# Redesigning a nanobody against a DUF695 protein

The target is a DUF695 domain-containing protein from Flavobacteriaceae. Its binding site spans several strands and the neighbouring loops and helical surface, mixing hydrophobic side chains with charged ones.

Target sequence: MSDQSMSIRVLEVGGFKATGVINMSYANFSDKDKYPYAFVIELSLVETEREYPTWEENERLEEIENNIIDILRRTQSDIHYVGKMTRRGVRDIFCYLASDDIDGEAIGAYCDTIEDTIDIHIEIEEDKDWEIVSKLIS

Starting nanobody sequence: QVQLQESGGGLVQPGGSLRLSCAASGSTFSRYTMGWYRQPPGKQREWVATIIGAGVTNYADSVKGRFAISRDNAKNTVYLQMNDLKPEDTAVYYCNAVWAVDDSWGQGTQVTVSS

Predicted starting complex, target first:
Amino acid sequence: MSDQSMSIRVLEVGGFKATGVINMSYANFSDKDKYPYAFVIELSLVETEREYPTWEENERLEEIENNIIDILRRTQSDIHYVGKMTRRGVRDIFCYLASDDIDGEAIGAYCDTIEDTIDIHIEIEEDKDWEIVSKLIS
Amino acid sequence: QVQLQESGGGLVQPGGSLRLSCAASGSTFSRYTMGWYRQPPGKQREWVATIIGAGVTNYADSVKGRFAISRDNAKNTVYLQMNDLKPEDTAVYYCNAVWAVDDSWGQGTQVTVSS
Repeated sequence: MSDQSMSIRVLEVGGFKATGVINMSYANFSDKDKYPYAFVIELSLVETEREYPTWEENERLEEIENNIIDILRRTQSDIHYVGKMTRRGVRDIFCYLASDDIDGEAIGAYCDTIEDTIDIHIEIEEDKDWEIVSKLIS
Repeated sequence: QVQLQESGGGLVQPGGSLRLSCAASGSTFSRYTMGWYRQPPGKQREWVATIIGAGVTNYADSVKGRFAISRDNAKNTVYLQMNDLKPEDTAVYYCNAVWAVDDSWGQGTQVTVSS
């Protein structure tokens, strides 16, 4: 993992401040069309009134992210981790993949172990132009 | 992007009730965080309520106990039930949908609370 390229980005999404930790080297990434599958993990803190997670909440969200990505590595040799955005109660993590060959059963089994205070939504979809993250890496 | 259309605004007396609706176009409505915002006359737009895909709700302090947000994913619709309305609730109310880093906004519907 390279932290040298990670930048803090602040946007407004849905009327709230959204804070991103983004690998800006992807702004000029020439191989986007080779990684056309967006893999998006959305983690929602079920009860939150805060603009940003507490330290304990953040540590938990990062643990969940890491475990899901570890499962993803079982079938994907190249995972392009673009970054993550945090907005009130929600964290979205953005990865791009060469294929949709993922172990959905293993991911689902892991997600079933997570406490009810965190809702997990995962999407994989074709996005060869990287439009989902375009505001983050522009 | 999802397209949003609000309805249900109007003129109501203090203490009254009103129900706003927001119809969304799109088959993936359930992934969106839906919200209501309002812009009082001469003021900045302010957050009122949100509801995530799983149905968990959050409210601004000024409306807690009086307003209720709900969603019907089968109908691609979000609602705002507004009870015990006060003159300070007078505003244009906007529906909003968020997924990833993108948001969509409706055109707004006017709510006027006047004696």

Numbering is sequential along each chain and follows no antibody scheme. All structures and binding outcomes here are computed predictions, not assay measurements.

Initially, the nanobody's CDR3 loop lays residues 98 to 101 against a largely hydrophobic target surface that includes Val13, Val40, Met85, Phe94, Ile132 and Leu136. In CDR1, Arg31 pairs with target Glu123 and Glu125, while framework residues Tyr37 and Trp47 rest against target Phe16. Each trial edits the best nanobody so far, called the parent sequence, and is compared with it.

## Trial 1: N58D and A100S

With N58D in CDR2 and A100S in CDR3, the modelled interaction gets much weaker. In the parent sequence, Asn58 hydrogen-bonds to the backbone of target Thr48, and Ala100 touches target Phe94. Aspartate cannot donate a side-chain hydrogen bond, and serine brings polarity to a nonpolar contact. Either could hurt, but the variant has no reliable pose to inspect.

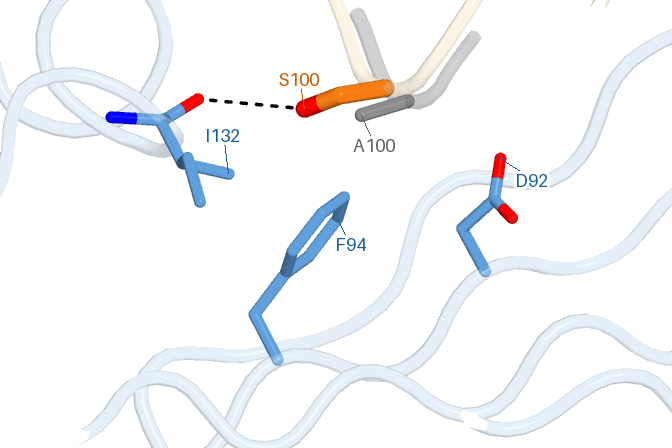
A100S is shown near target Asp92, Phe94 and Ile132, with the old side chain gray, the new one orange and target residues blue. The close-ups each come from a single predicted structure, whose polar contacts are dashed; a bond that most other predictions lack is treated as absent in the text.

## Trial 2: T33I and D102E

T33I and D102E leave the modelled interaction about the same. In CDR1, Thr33 only grazes target Arg87, whereas isoleucine makes a nonpolar contact with target Val90. In CDR3, glutamate fails to keep Asp102's salt bridge to target Lys135, and binder Val98 and Asp103 lose some packing. Gains and losses may cancel, and neither edit is kept.

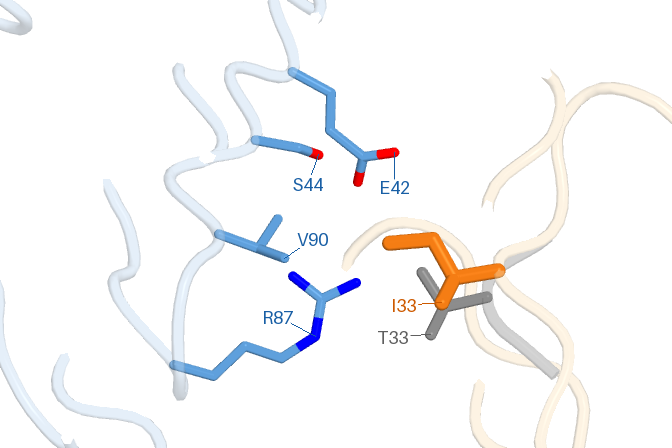
T33I appears beside target Glu42, Ser44, Arg87 and Val90.

## Trial 3: N58L and D103L

The N58L and D103L variant is expected to be a much weaker binder. Asn58 and CDR3's Asp103 originally hydrogen-bond to the target backbone at Thr48 and Gly14, respectively. Leucine side chains can form neither bond, which may explain why no dependable pose emerges.

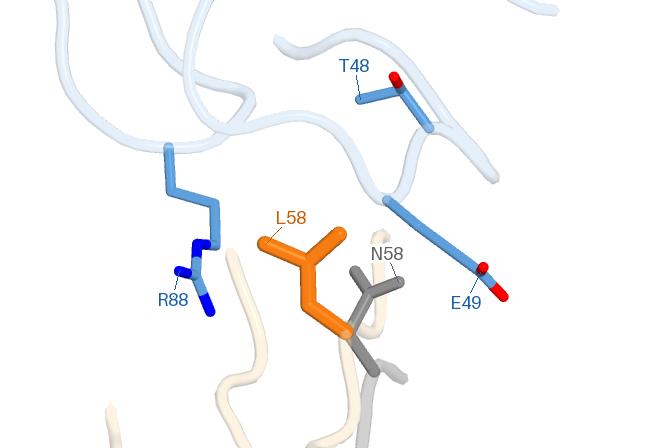
N58L is drawn with target Thr48, Glu49 and Arg88.

## Trial 4: V101F and D103S

Combining V101F and D103S makes the modelled interaction much weaker. Binder Val101 normally nestles among target Met85, Lys135 and Leu136. Phenylalanine may be too bulky there, and serine may be too short to reach target Gly14, although the uncertain pose confirms neither idea.

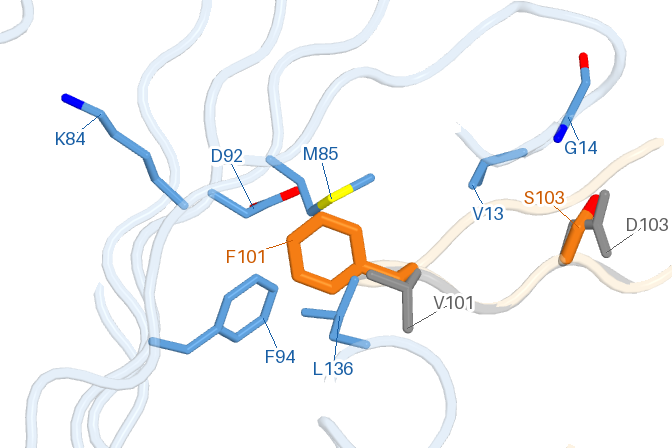
V101F and D103S are laid onto the parent's pose near target Gly14, Met85, Phe94 and Leu136.

## Trial 5: D102V and D103S

After D102V and D103S, the modelled interaction gets weaker. The edits remove both CDR3 carboxylates, one paired with target Lys135 and the other bonded to the backbone of target Gly14. Losing these polar anchors is a plausible cause, but the new side chains cannot be placed reliably.

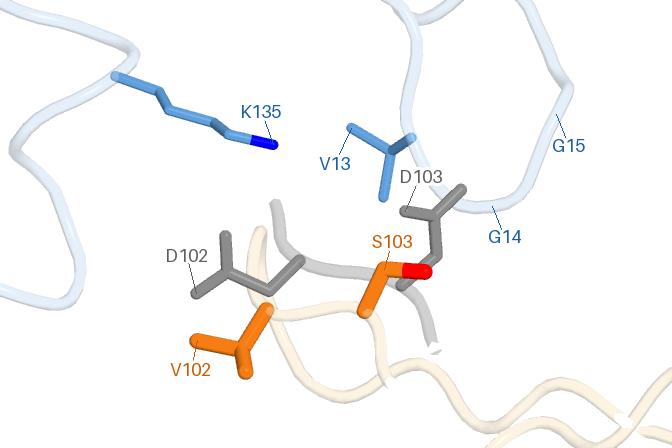
D102V and D103S appear with target Val13, Gly14, Gly15 and Lys135.

## Trial 6: A54L and D103N

A54L with D103N is expected to give a much weaker binder. Ala54 in CDR2 only brushes target Asp119, so leucine adds hydrophobic bulk near a charge. Asparagine keeps the size of binder Asp103 but, being neutral, may accept a poorer hydrogen bond from target Gly14. The pose is uncertain, and either edit could be responsible.

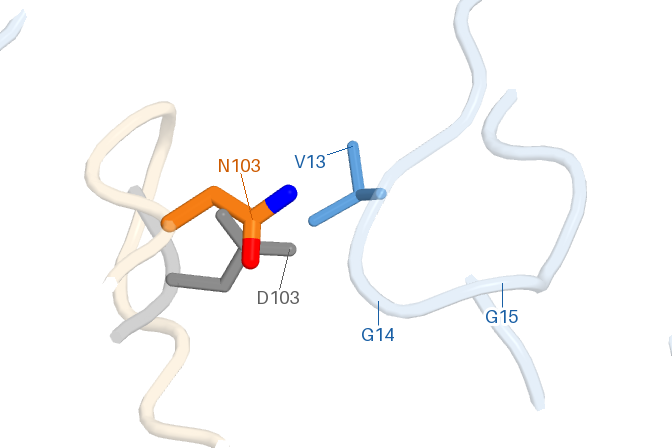
D103N is shown beside target Val13, Gly14 and Gly15.

## Trial 7: G53A and N58Y

With G53A and N58Y, both in CDR2, the modelled interaction gets stronger. Gly53 has no stable contact, but alanine rests against target His121 and bonds through its backbone to target Glu42. Tyr58 exchanges asparagine's bond to target Thr48 for bonds to the backbone of target Leu45 and Gly89, while packing against Thr48 and Gly89.

Nearby, binder Thr33 gains a hydrogen bond to target Arg87, and binder Ile52 gains packing against target Glu42 and Val90. Alanine may steady the loop while tyrosine supplies reach and a broad ring. Both edits enter the parent sequence.

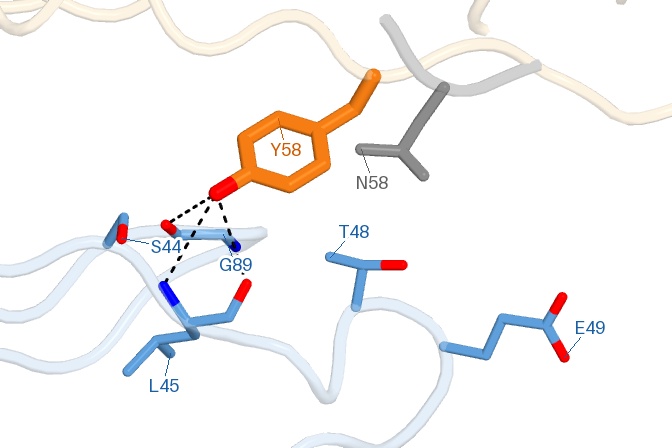
N58Y is drawn among target Ser44, Leu45, Thr48 and Gly89.

## Trial 8: Y58S and D103S

Y58S and D103S make the modelled interaction weaker. Ser58 scarcely reaches target Thr48 and lacks tyrosine's hydrogen bonds, while Ser103 loses the bond to target Gly14. Binder Tyr37 and Ile52 also lose packing. Serine appears too short at both positions, so the parent sequence stands.

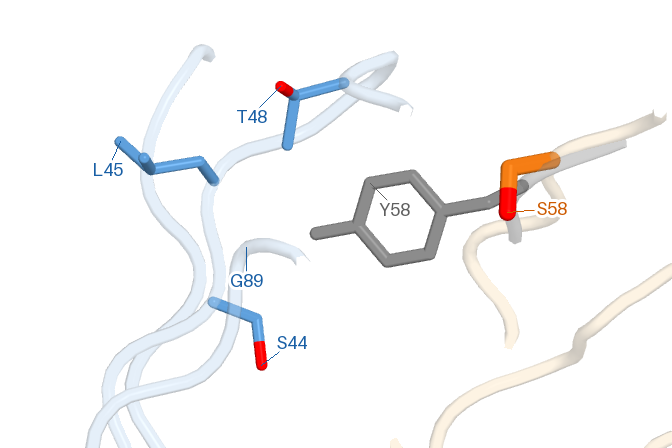
Y58S appears near target Ser44, Leu45, Thr48 and Gly89.

## Trial 9: T33H and I52F

A nanobody carrying T33H and I52F is expected to be a much weaker binder. In the parent sequence, Thr33 bonds to target Arg87, and Ile52 fits against target Glu42, Ser44 and Val90. Two rings may crowd this shared patch, though there is no trustworthy pose to show it.

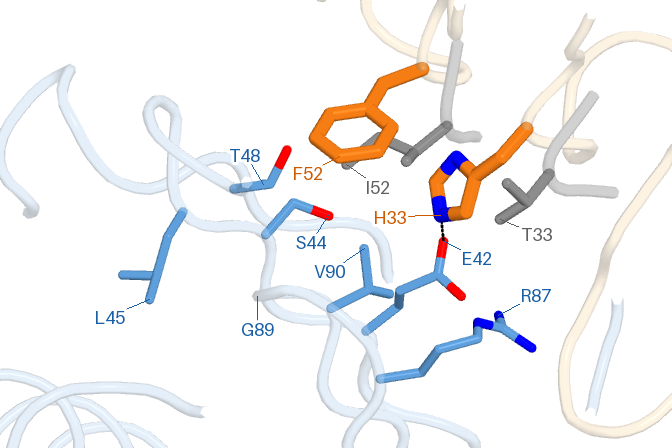
T33H and I52F are shown with target Glu42, Ser44, Arg87 and Val90.

## Trial 10: I52T and N96D

When I52T accompanies N96D, the modelled interaction gets weaker. Thr52 keeps contact with target Val90 and hydrogen-bonds to target Ser44. However, binder Ala53 and Ala54 lose their backbone bonds to target Glu42, and binder Thr33 loses its bond to target Arg87. CDR3 residue 96 hardly touches target Gly14 before or after, so any effect of its new charge is probably indirect. The pair is dropped.

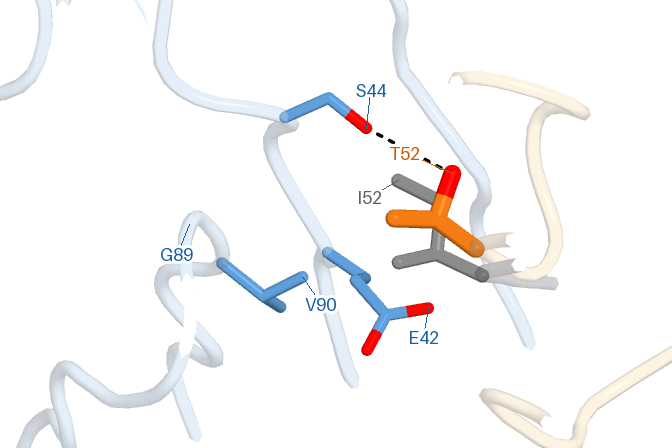
I52T is drawn beside target Glu42, Ser44, Gly89 and Val90.

## Trial 11: T33Y and D102Q

The T33Y and D102Q variant is expected to be a weaker binder. Tyr33 bonds to target Glu42 instead of Arg87 and packs against both, as well as Val90. Neutral Gln102 gives up the salt bridge to target Lys135. Despite some gains elsewhere, binder Ile52 and Ala53 lose contacts with target Glu42, suggesting that the ring competes with CDR2 for space.

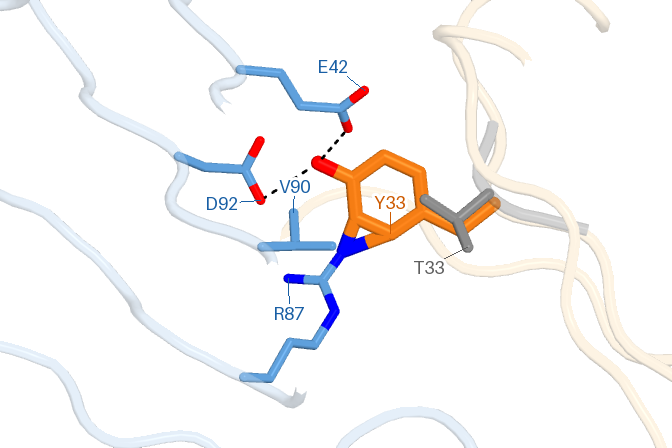
T33Y appears with target Glu42, Arg87, Val90 and Asp92.

## Trial 12: S30R and V98I

S30R and V98I make the modelled interaction stronger. In CDR1, Ser30 only skims target His121 and Glu123, whereas the long, positive arginine forms a salt bridge with Glu123. In CDR3, Ile98 keeps valine's contacts with target Val13 and Arg87, perhaps filling the space more fully. Their contributions cannot be separated, and both are carried forward.

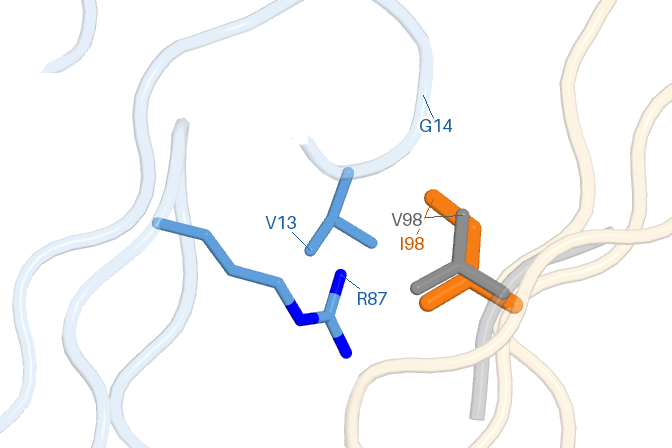
V98I is shown against target Val13, Gly14 and Arg87.

## Trial 13: I52K and Y58R

With I52K and Y58R, the modelled interaction gets much weaker. Flexible, positive side chains replace Ile52, which contacts target Glu42, Ser44 and Val90, and Tyr58, which bonds to target Leu45 and Gly89. No reliable pose results. Lost packing and repulsion from target Arg87 and Arg88 are possible causes.

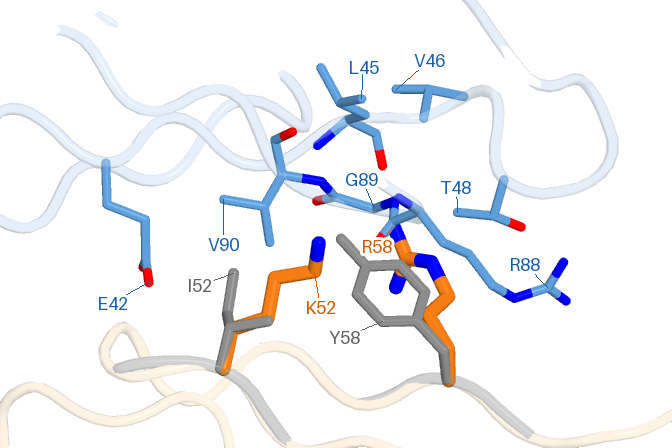
I52K and Y58R are laid onto the parent's pose near target Glu42, Leu45, Arg88 and Val90.

## Trial 14: V56Y and D102I

V56Y and D102I are expected to produce a much weaker binder. In CDR2, Val56 touches target Asp119, but tyrosine instead lies against target Val46 and Glu47 and bonds to the Val46 backbone. Ile102 trades the salt bridge with target Lys135 for contact with target Ile132. The nanobody shifts, losing its Arg30 salt bridge and some Ile52 packing, which may outweigh the new contacts.

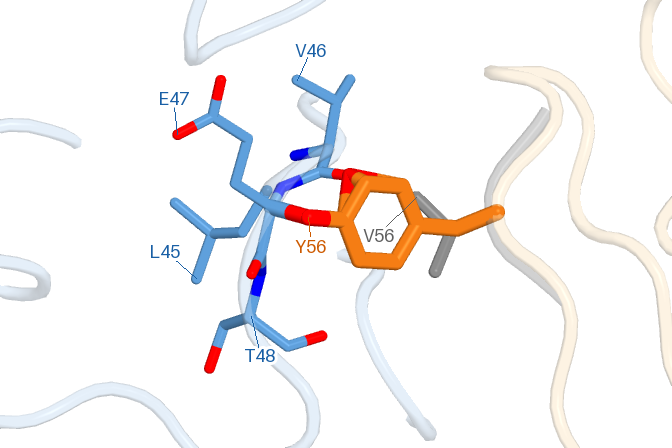
V56Y is shown near target Leu45, Val46, Glu47 and Thr48, with the old binder laid onto the new pose.

## Trial 15: R31K and I52T

The R31K and I52T variant is expected to be a stronger binder. Lys31 preserves arginine's packing against target Glu123 and salt bridge to target Glu125. Thr52 replaces isoleucine's packing with a hydrogen bond to target Ser44. Binder Thr33 also gains a bond to target Glu42, and binder Trp99 reaches target Glu125.

A small hydroxyl side chain plausibly suits this partly polar patch. Yet I52T also occurs in the unsuccessful trial 10, so its partner edit or the surrounding sequence evidently matters. Both edits join the parent sequence.

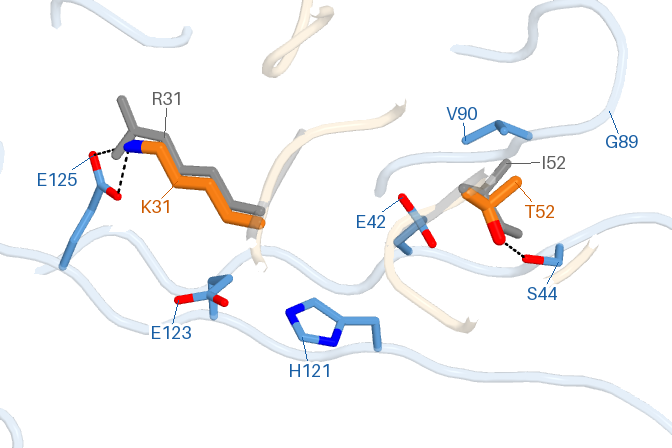
R31K and I52T appear with target Glu42, Ser44, Glu123 and Glu125.

## Trial 16: T33I and D102Y

After T33I and D102Y, the modelled interaction is essentially unchanged. Ile33 exchanges hydrogen bonds to target Glu42 and Arg87 for packing against Glu42 and Val90. Tyr102 loses the salt bridge but lies against target Ile132 and Lys135, bonding to target Ser134 and the Glu131 backbone. These exchanges seem to balance, and the parent sequence is retained.

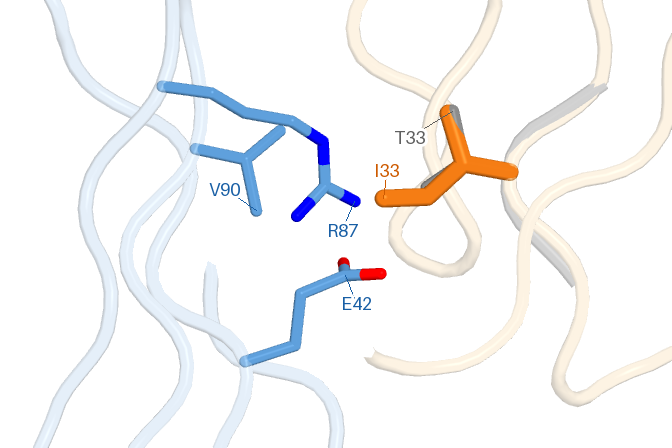
T33I is drawn with target Glu42, Arg87 and Val90.

## Trial 17: W99F and V101P

W99F and V101P make the modelled interaction much weaker. Trp99 spans target Val40, Glu123, Glu125 and Ile132, a surface that phenylalanine may be too small to cover. Proline restricts the backbone and could distort CDR3 where Val101 meets target Met85, Lys135 and Leu136. Without a dependable pose, both explanations remain tentative.

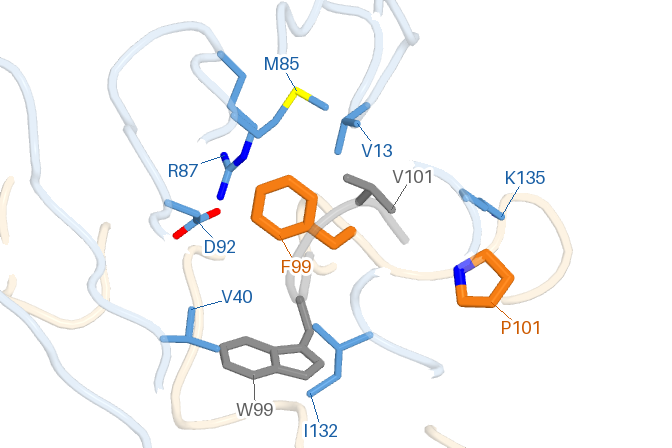
W99F and V101P are laid onto the parent's pose near target Val40, Met85, Ile132 and Lys135.

## Trial 18: I98Q and V101Y

With I98Q and V101Y, the nanobody is expected to be a much weaker binder. Gln98 still touches target Val13 and now hydrogen-bonds to target Arg87. Tyr101 keeps valine's partners and adds others, including hydrogen bonds to target Glu131, Ser134 and Lys135. Meanwhile, binder Thr33 loses its bond to target Glu42, and binder Trp99 loses contact with target Glu125. The contacts do not explain so large a decline, though burying polar groups or accommodating the ring may be costly.

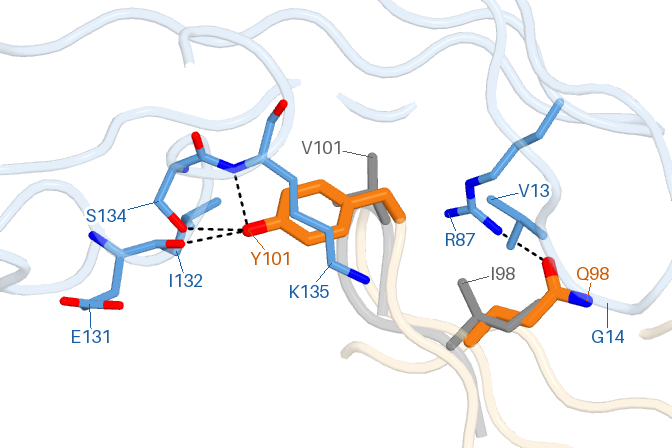
I98Q and V101Y appear with target Val13, Arg87, Glu131, Ser134 and Lys135.

## The final design

The best design comes from trial 15 and carries S30R, R31K, I52T, G53A, N58Y and V98I. It is expected to be a much stronger binder than the starting nanobody, and its interface is predicted with confidence.

Final sequence: QVQLQESGGGLVQPGGSLRLSCAASGSTFRKYTMGWYRQPPGKQREWVATITAAGVTYYADSVKGRFAISRDNAKNTVYLQMNDLKPEDTAVYYCNAIWAVDDSWGQGTQVTVSS

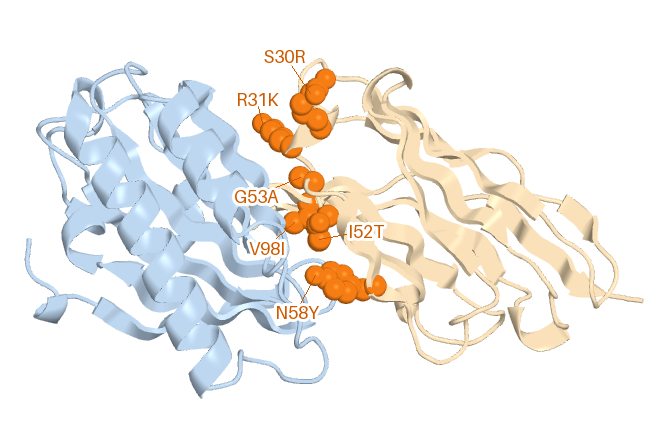
The final complex shows the target in pale blue and the binder in pale orange, with side chains that differ from the start as orange spheres.

## What this target wants from a binder

The predictions favor a hydrophobic CDR3 core: Ile98 against target Val13, the broad Trp99 across target Val40 and Ile132, the small Ala100 on target Phe94, and the compact Val101 beside target Met85 and Leu136. Binder Asp103 and Tyr37 bond to the backbone of target Gly14, while binder Trp47 covers target Phe16 and Arg88. Every variant lacking Asp103 is predicted to bind more weakly, although each also carries another edit.

In CDR2, they favor tyrosine at 58 to reach the target's loop backbones, alanines at 53 and 54 with backbone bonds to target Glu42, and, in the final context, threonine at 52 facing target Ser44. In CDR1, a positive residue at 31 complements target Glu125, and Thr33 links target Glu42 and Arg87. Binder Arg30 is less certain, since its salt bridge is not among the final contacts. Binder position 102 has some latitude, accepting glutamate or tyrosine alongside Ile33 without a net gain.

Because the edits come in pairs, the warnings are provisional. The predictions disfavor rings at binder positions 33, 52, 56 and 101, added polarity at 98 or 100, a smaller ring at 99, and positive charges at 52 and 58. They favor additions that preserve the existing hydrogen bonds around target Glu42 and Gly14 over those that gain contacts at their expense.